Tuning a minibinder against a Burkholderiaceae transcriptional regulator

The starting design is a 91-residue minibinder, and the model finds no convincing way to seat it on its target, a transcriptional regulator from Burkholderiaceae (possibly just one domain of it). All the structures and binding outcomes here are computed, and none has been measured.

Target sequence: MTPEELKKAVEAAGGQTAVAKKIGCTSQAVSKWCNTGEVPIKRLVDFEKATGVPRQDLYPDLFKTKPRRKAASPEPVAA

Starting binder sequence: MLLKVKFEEYDRKPPEGVYKILVLETEDSLKDPEEKLEMAMEVLKESEKASEFRVRKIGDDYFEISYTSSGGERDVFIIIVDNKLIIFIKQ

A model of the two together, with the target as the first chain:
């Protein structure tokens, strides 16, 4: 994921400070991740929970599974 | 019948602070996280000659453990995505 894409995802989740609170880290750490485009491995699960960004998108080469959408809409279940 | 756990070593440069990454694909019927952890431990025994596993944290889709080898104690993070376990061996 590029630094620009990561920054947009963090802003959509409420900003760097809000994401940092959800994860339990400093806002400076989140800012560093946004500038590098890299989230530490230890934080991948927490970052996904805080932002909704799938961990697969953060390290696509590691998580190259064959994700398939079965419907035209993004989710088969709206909840 | 011999039960073998198939795994691959990730061949690209590991992220900072990571010594090695192993990728394990599980059977699609394996639902129990403790069984997935046991498979990861078997991989570590085979690949790293690991012993004396200690479980630090068990989540629904990740584990934090450590093991002992000839190089000393290492921390391991295991992340589950679908039928894959990604085993991050820390430096």
């Amino acid at each position: 994921m590029t630094p620009e894409e990561l920054k947009k995802a963090v802003e959509a989740a409420g900003g760097q400070t809000a994401v940092a609170k959800k994860i339990g880290c400093t806002s400076q750490a989140v800012s560093k991740w946004c500038n590098t485009g890299e989230v530490p491995i230890k934080r991948l699960v927490d970052f996904e929970k805080a932002t909704g960004v799938p961990r697969q998108d953060l390290y696509p080469d590691l998580f190259k599974t064959k994700p398939r959408r079965k419907a035209a809409s993004p989710e088969p279940v709206a909840a | 019948m011999l039960l073998k756990v198939k795994f691959e070593e990730y061949d690209r440069k590991p992220p900072e602070g990571v010594y090695k990454i192993l990728v394990l694909e599980t059977e699609d019927s394996l639902k129990d996280p403790e069984e997935k952890l046991e498979m990861a431990m078997e991989v570590l025994k085979e690949s790293e000659k690991a012993s004396e596993f200690r479980v630090r944290k068990i989540g629904d889709d990740y584990f934090e453990i450590s093991y002992t080898s000839s190089g000393g104690e290492r921390d391991v993070f295991i992340i589950i995505v679908d039928n894959k376990l990604i085993i991050f061996i820390k430096q």

Each candidate makes a few mutations in the template, the best binder so far, and is compared with it. Mutations always refer to the binder.

What does V18M+D82H, in strand 3 and a loop, do to the starting design?

Result: Predicted binding is weaker. Neither version docks reliably, so there are no contacts to explain the difference. The starting design stays as the template.

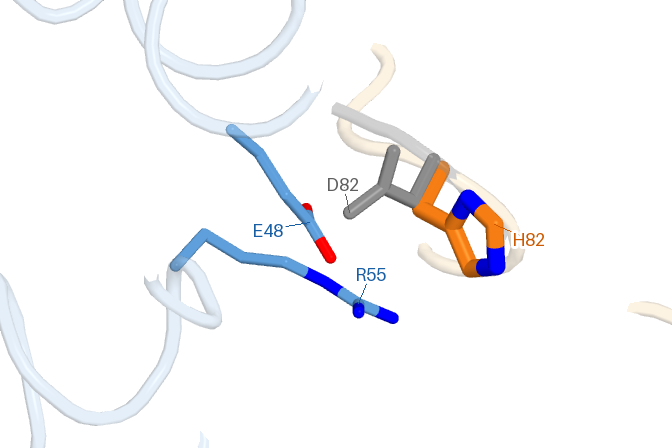
D82H near target E48 and R55, with the old binder laid onto the new pose; in the close-ups, old side chains are gray, new ones orange and target residues blue. These views use one predicted model apiece and draw its polar contacts as dashes; a bond that most other predictions lack is treated as absent in the text.

How does Y10R+R12F+I86T fare, changing a loop and strands 2 and 7?

Result: The combination is predicted to be deleterious. It swaps the order of an aromatic and a positive residue and makes position 86 polar, but the binder's placement remains uncertain. It is not kept.

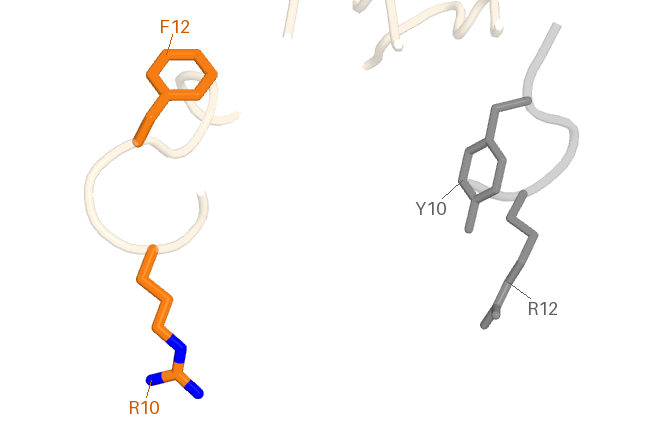
Y10R and R12F, with the old binder laid onto the new pose and no target residue close enough to draw.

What about Y10F+K84L+F88I, with one mutation in a loop and two in strand 7?

Result: Predicted binding is weaker than the template's. Removing a hydroxyl and a charge makes the binder more hydrophobic without giving it a definite site, and the template stands.

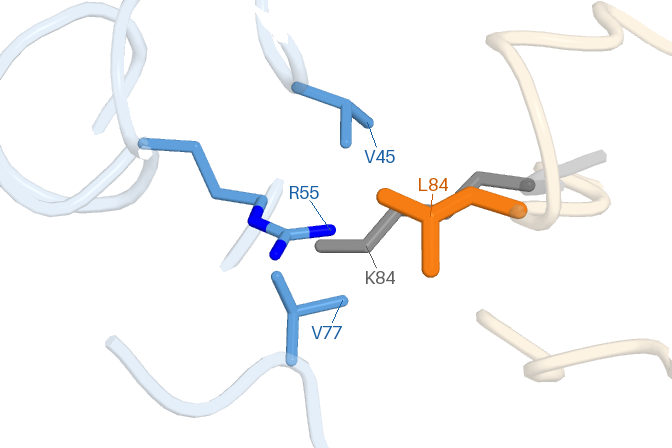
K84L near target V45, R55 and V77, with the old binder laid onto the new pose.

What happens with I21M+K84L+I86K, in strands 3 and 7?

Result: This set is predicted to be deleterious and is dropped. It moves a lysine two places along strand 7, but with no trustworthy pose, the cause of the decline is unclear.

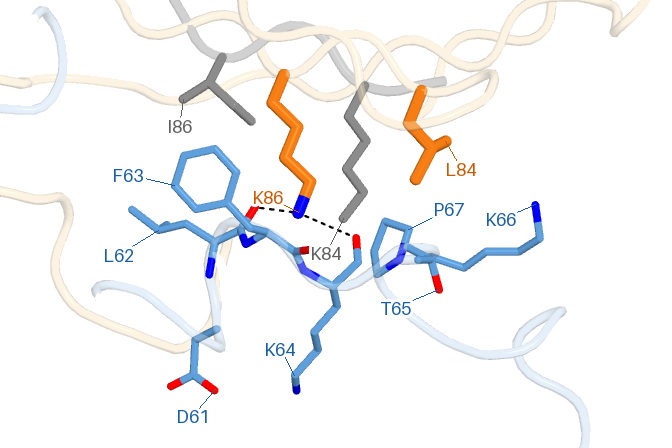
K84L and I86K beside the target stretch from D61 to P67.

How does the binder respond to P14F+F88L, in strands 2 and 7?

Result: Predicted binding is stronger, and the binder now has a defined pose. Its F14 rests against target I41, Y59 and L62, while its L88 also meets target I41. A phenyl ring offers these side chains more nonpolar surface than proline, and losing proline may also suit the strand. The two mutations arrive together, so neither can take the credit alone. This becomes the template.

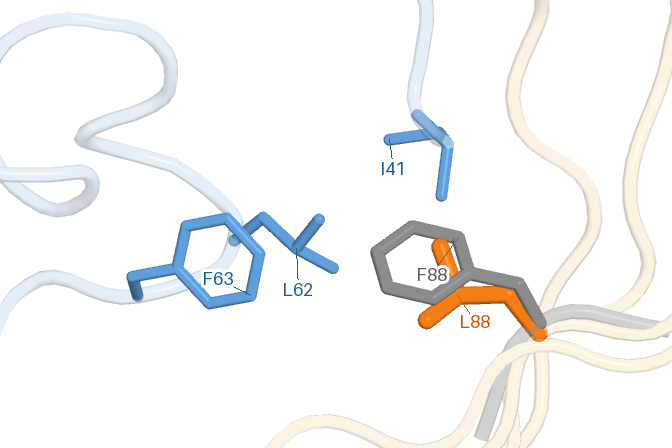
F88L with target I41, L62 and F63.

What follows from F14I+Y62V+I80E, in strands 2, 5 and 6?

Result: Predicted binding is much weaker, and the pose is no longer reliable. In the template, binder F14 covers three hydrophobic target residues, Y62 lies against target V45, and I80 grazes target R55. Shrinking both rings plausibly removes packing that holds the binder in place, though the new glutamate could contribute too. The template stays.

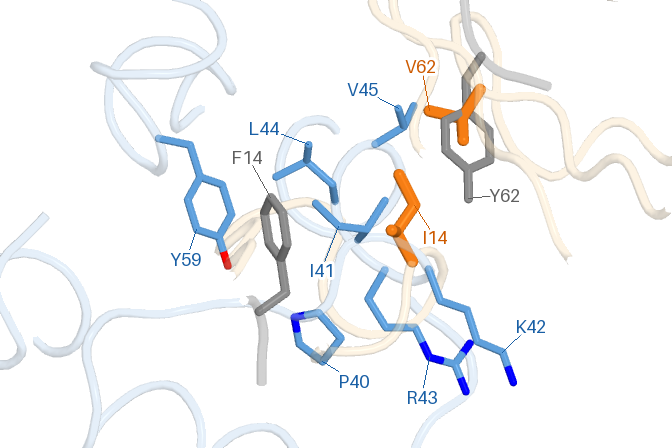
F14I and Y62V near target I41, V45 and Y59, with the variant laid onto the earlier design's pose.

What is the effect of Y10Q+F77R+I86A, in a loop and strands 6 and 7?

Result: The set is predicted to be neutral. Binder position 10 lets go of target L62, R77 keeps target I41 but loses K42, and A86 still reaches target F63. Elsewhere, binder F7 picks up target L62 as F14 leaves it, and binder E16 meets target I41. Binder R12 loses target Y59, and E9 comes near the like-charged target D61. Gains and losses may roughly cancel, and the template is unchanged.

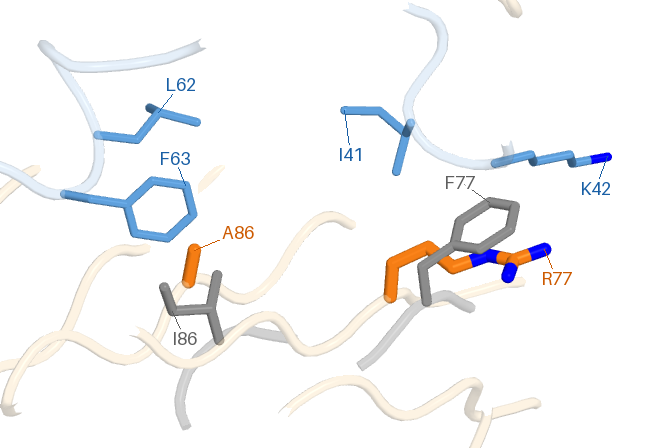
F77R and I86A with target I41, K42, L62 and F63.

Where does Y10K+I80A+I86L+L88F lead, altering that loop and those strands differently?

Result: Predicted binding is about the same. Binder L86 and F88 each add a contact with target L62, and A80 forms a backbone hydrogen bond to target R55. Binder K10 only brushes target D61 and L62, whereas tyrosine leaned on L62. Binder E16, Y19 and I79 also gain contacts, so the contact pattern does not explain the lack of progress. None of this is carried forward.

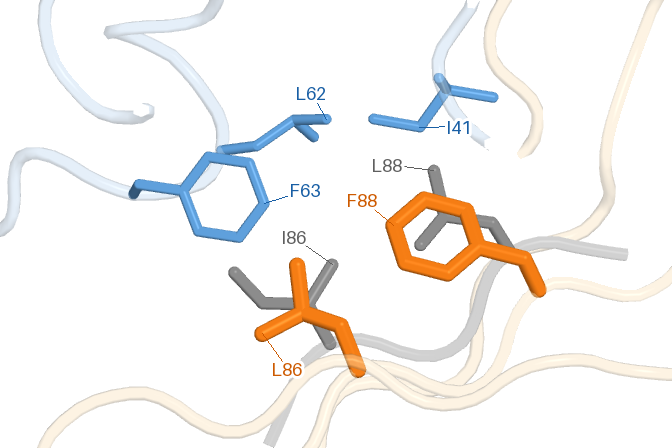
L88F and I86L with target I41, L62 and F63.

What comes of I79F+I86L, on neighboring strands 6 and 7?

Result: Predicted binding is much stronger. Binder I79 reached target R55 and F63, and F79 extends that to L44 and V45. Binder L86 spans target L62 and F63, where isoleucine met only F63. Binder E16 and Y19 also settle against target I41, and E16 hydrogen bonds to the backbone of target K42. The larger ring probably fills this nonpolar patch better. I86L also appeared in a neutral candidate, which points toward F79 without isolating it. Both enter the template.

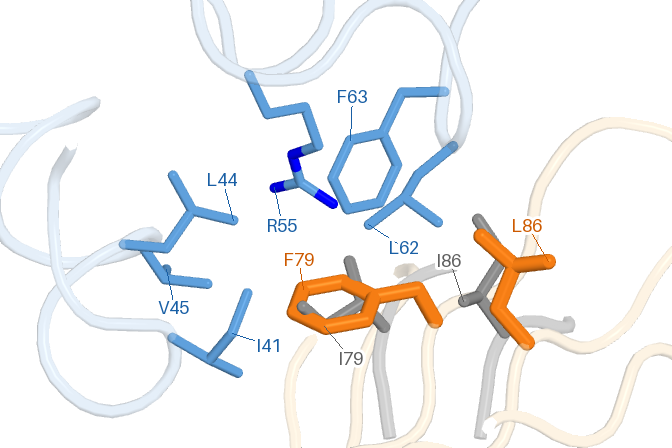
I79F and I86L with target L44, V45, R55, L62 and F63.

How does E16D+L88Q, in a loop and strand 7, compare?

Result: The pair is predicted to be deleterious. Binder E16 sat against target P40 and I41 and hydrogen bonded to the backbone of I41 and K42. Here the shorter D16 loses those bonds and scarcely reaches the surface. Binder Q88 still contacts target I41, but a polar amide is probably a poor partner for isoleucine. Binder Y19 loses target I41 too, while R12 gains target L62. Either mutation could be responsible, and neither is kept.

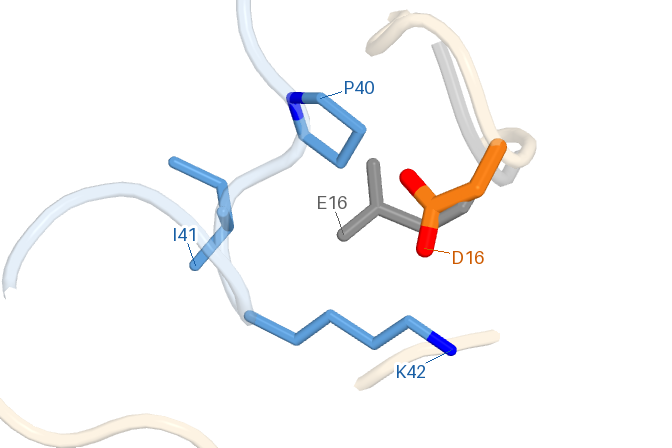
E16D with target P40, I41 and K42.

What does E16K+Y62F+L86F do, across a loop and strands 5 and 7?

Result: Predicted binding is far weaker, and the pose shifts. Binder F62 and F86 keep their predecessors' partners, but K16 has no stable contact, and neighboring P15 comes off target V39 and P40. Charge reversal is a likely cause: backbone NH groups at the start of a helix, as around target I41, welcome a carboxylate, whereas lysine cannot accept their hydrogen bonds. The bulk of F86 may matter as well. The template holds.

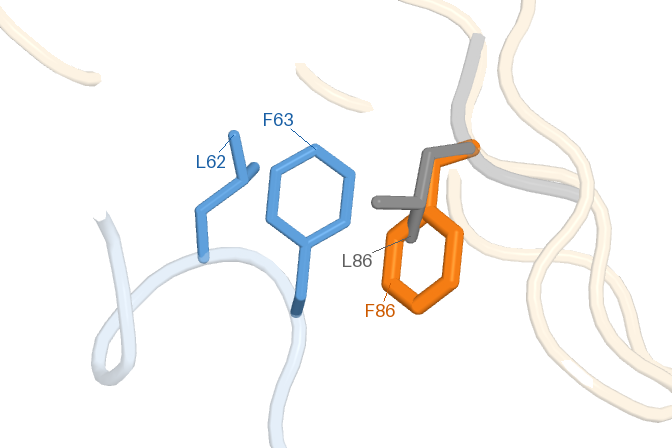
L86F with target L62 and F63, with the old binder laid onto the new pose.

And E16M+F79I, in the loop and strand 6?

Result: Predicted binding drops to a much weaker level, with no dependable pose. Methionine lacks the carboxylate that bonded to the target backbone, and isoleucine gives up the ring spanning target L44, V45, R55 and F63. An earlier template docked with I79 and E16, so isoleucine alone need not prevent docking. The candidate is discarded.

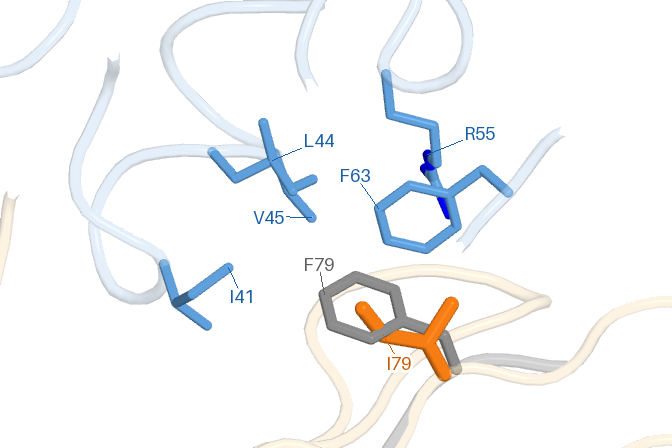
F79I near target L44, V45, R55 and F63, with the variant laid onto the earlier design's pose.

How do Y62I+F77W+D82L, in strands 5 and 6 and a loop, play out?

Result: Together they are predicted to be deleterious. Binder I62 keeps target V45 and adds R55, and W77 retains target I41 and K42. Binder L82 touches target T65 but cannot make aspartate's hydrogen bond, and the salt bridge from binder K57 to target D46 disappears. The lost polar contacts may outweigh the extra packing, so the template stays.

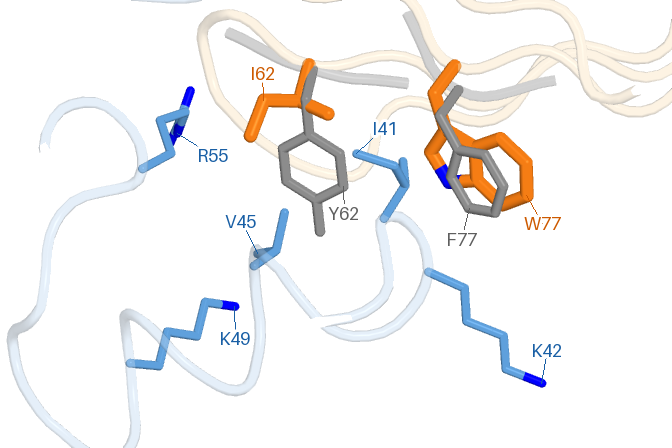
F77W and Y62I with target I41, K42, V45 and R55.

What is the outcome of D82E+L88K, in a loop and strand 7?

Result: Predicted binding is much weaker. Binder E82 stays against target T65 without the hydrogen bond, and K88 puts a charged side chain against target I41. Binder K57 loses its salt bridge and P15 loses target V39, although R12 and I21 gain target L62. Both polar replacements for L88 occur in weaker candidates, suggesting that this position needs a hydrophobic residue. The pair is set aside.

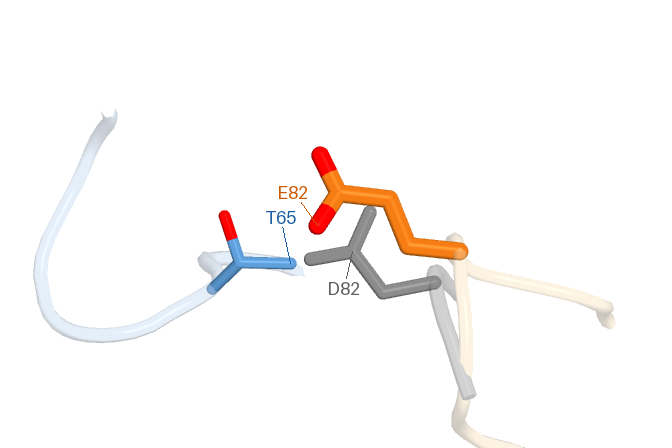
D82E with target T65.

How does R12Y+P15V, in strand 2 and the following loop, turn out?

Result: This pair is predicted to be deleterious, and the binder moves on the target. Its Y12 lies against target D61 and L62 but gives up arginine's salt bridge to D61 and contact with Y59. Binder P15 covered target E38, V39 and P40, while valine reaches only E38. Binder E16 and Y19 lose contacts too, so proline may help hold the loop in position. The template is retained.

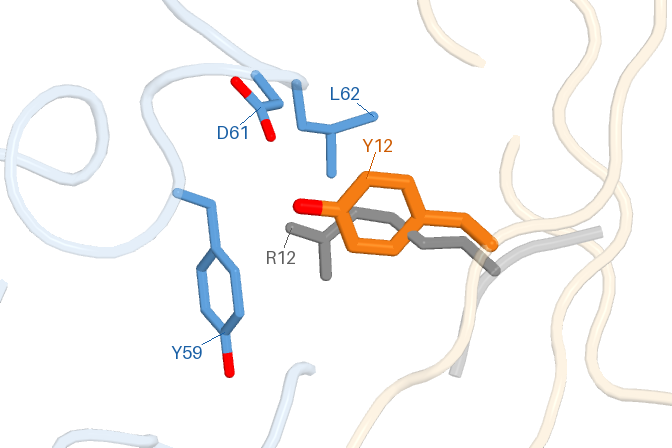
R12Y with target Y59, D61 and L62.

What about E16D+S66T+D82G, in two loops and strand 5?

Result: Predicted binding is stronger. This time binder D16 keeps the hydrogen bonds to the backbone of target I41 and K42 and nestles against P40, I41 and K42. Aspartate can evidently fit here, which casts suspicion on L88Q in the earlier pairing. Binder position 66 has no lasting contact before or after, G82 gives up target T65, and R12 leaves target Y59. The contacts do not clearly explain the gain, but they show that the T65 bond is dispensable. All three mutations join the template.

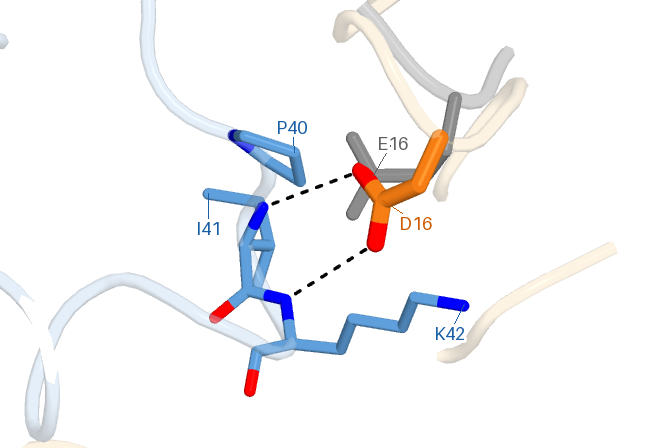
E16D with target P40, I41 and K42.

What does Y10K+Y62F+F77Y+K84R bring, in a loop and strands 5, 6 and 7?

Result: The set is predicted to be beneficial and becomes the template. Binder K84 only skimmed target L62, whereas the longer R84 hydrogen bonds to the backbone of target K64. Binder F62 keeps target V45, and Y77 keeps target I41 and K42. Binder K10 loses a faint contact with target L62, which R12 now meets. The new hydrogen bond is a plausible contributor, though no mutation is isolated.

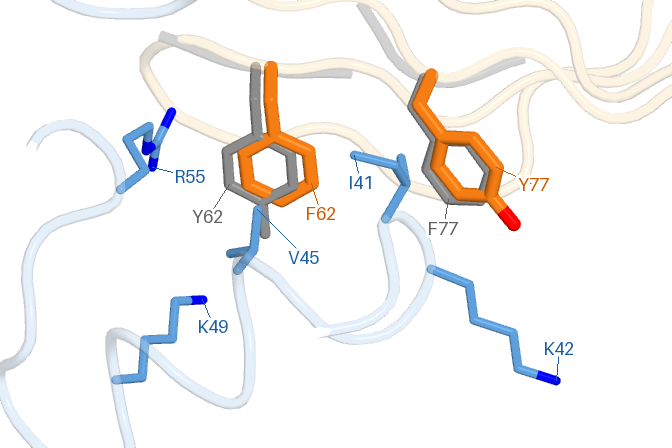
F77Y and Y62F with target I41, K42, V45 and R55.

What happens with D61Y+F79W, in a loop and strand 6?

Result: Predicted binding is far weaker, with a shifted pose. Binder D61 formed a salt bridge with target R55, and tyrosine finds no stable partner. Binder W79 keeps target V45, R55 and F63 and adds L44, but the salt bridge from binder K57 to target D46 also breaks, and binder R12 and D16 lose packing. Lost charge pairing, an oversized ring or both could be responsible. The template stays.

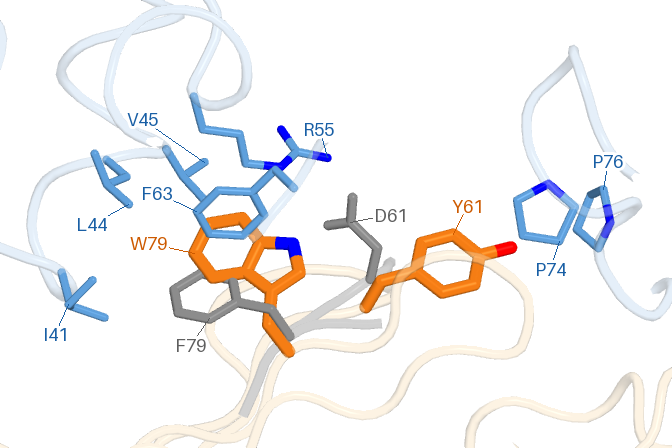
F79W and D61Y near target L44, V45, R55 and F63, with the old binder laid onto the new pose.

The best design overall carries Y10K+P14F+E16D+Y62F+S66T+F77Y+I79F+D82G+K84R+I86L+F88L. Its predicted binding is much stronger than the starting design's, and its interface is modelled with confidence.

Final binder sequence: MLLKVKFEEKDRKFPDGVYKILVLETEDSLKDPEEKLEMAMEVLKESEKASEFRVRKIGDDFFEITYTSSGGERDVYIFIVGNRLLILIKQ

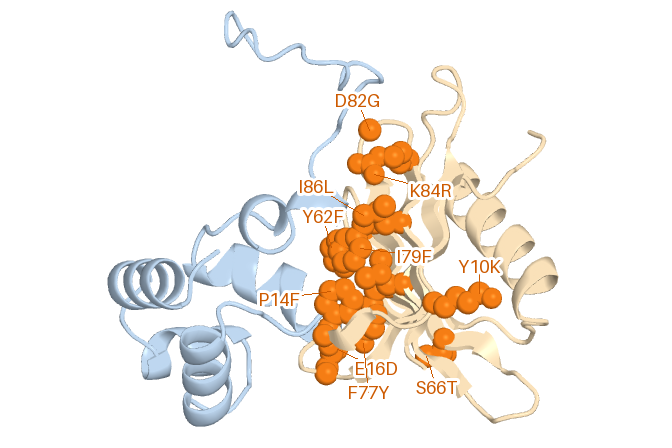
The final complex, with the target in pale blue, the binder in pale orange and side chains that differ from the start as orange spheres.

The predictions favor a binder that covers the target's hydrophobic I41, V45, L62 and F63. Phenylalanines at binder positions 14 and 79 do much of this, supported by aromatic rings at 19, 62 and 77, valine at 81 and leucines at 86 and 88. They also favor proline at binder 15, followed by an acidic residue at 16 that can bond to the backbone of target I41 and K42.

Around that core, the favored design pairs binder R12 with target D61, binder K57 with target D46, and binder D61 with target R55, while binder R84 reaches the backbone of target K64. Binder positions 10, 66 and 82 need no direct contact. Since every candidate combines mutations, the warnings are inferences, but the predictions argue against polar residues at 88, losing the acid at 16, shrinking the ring at 14, departing from phenylalanine at 79, and trading salt bridges for bulk.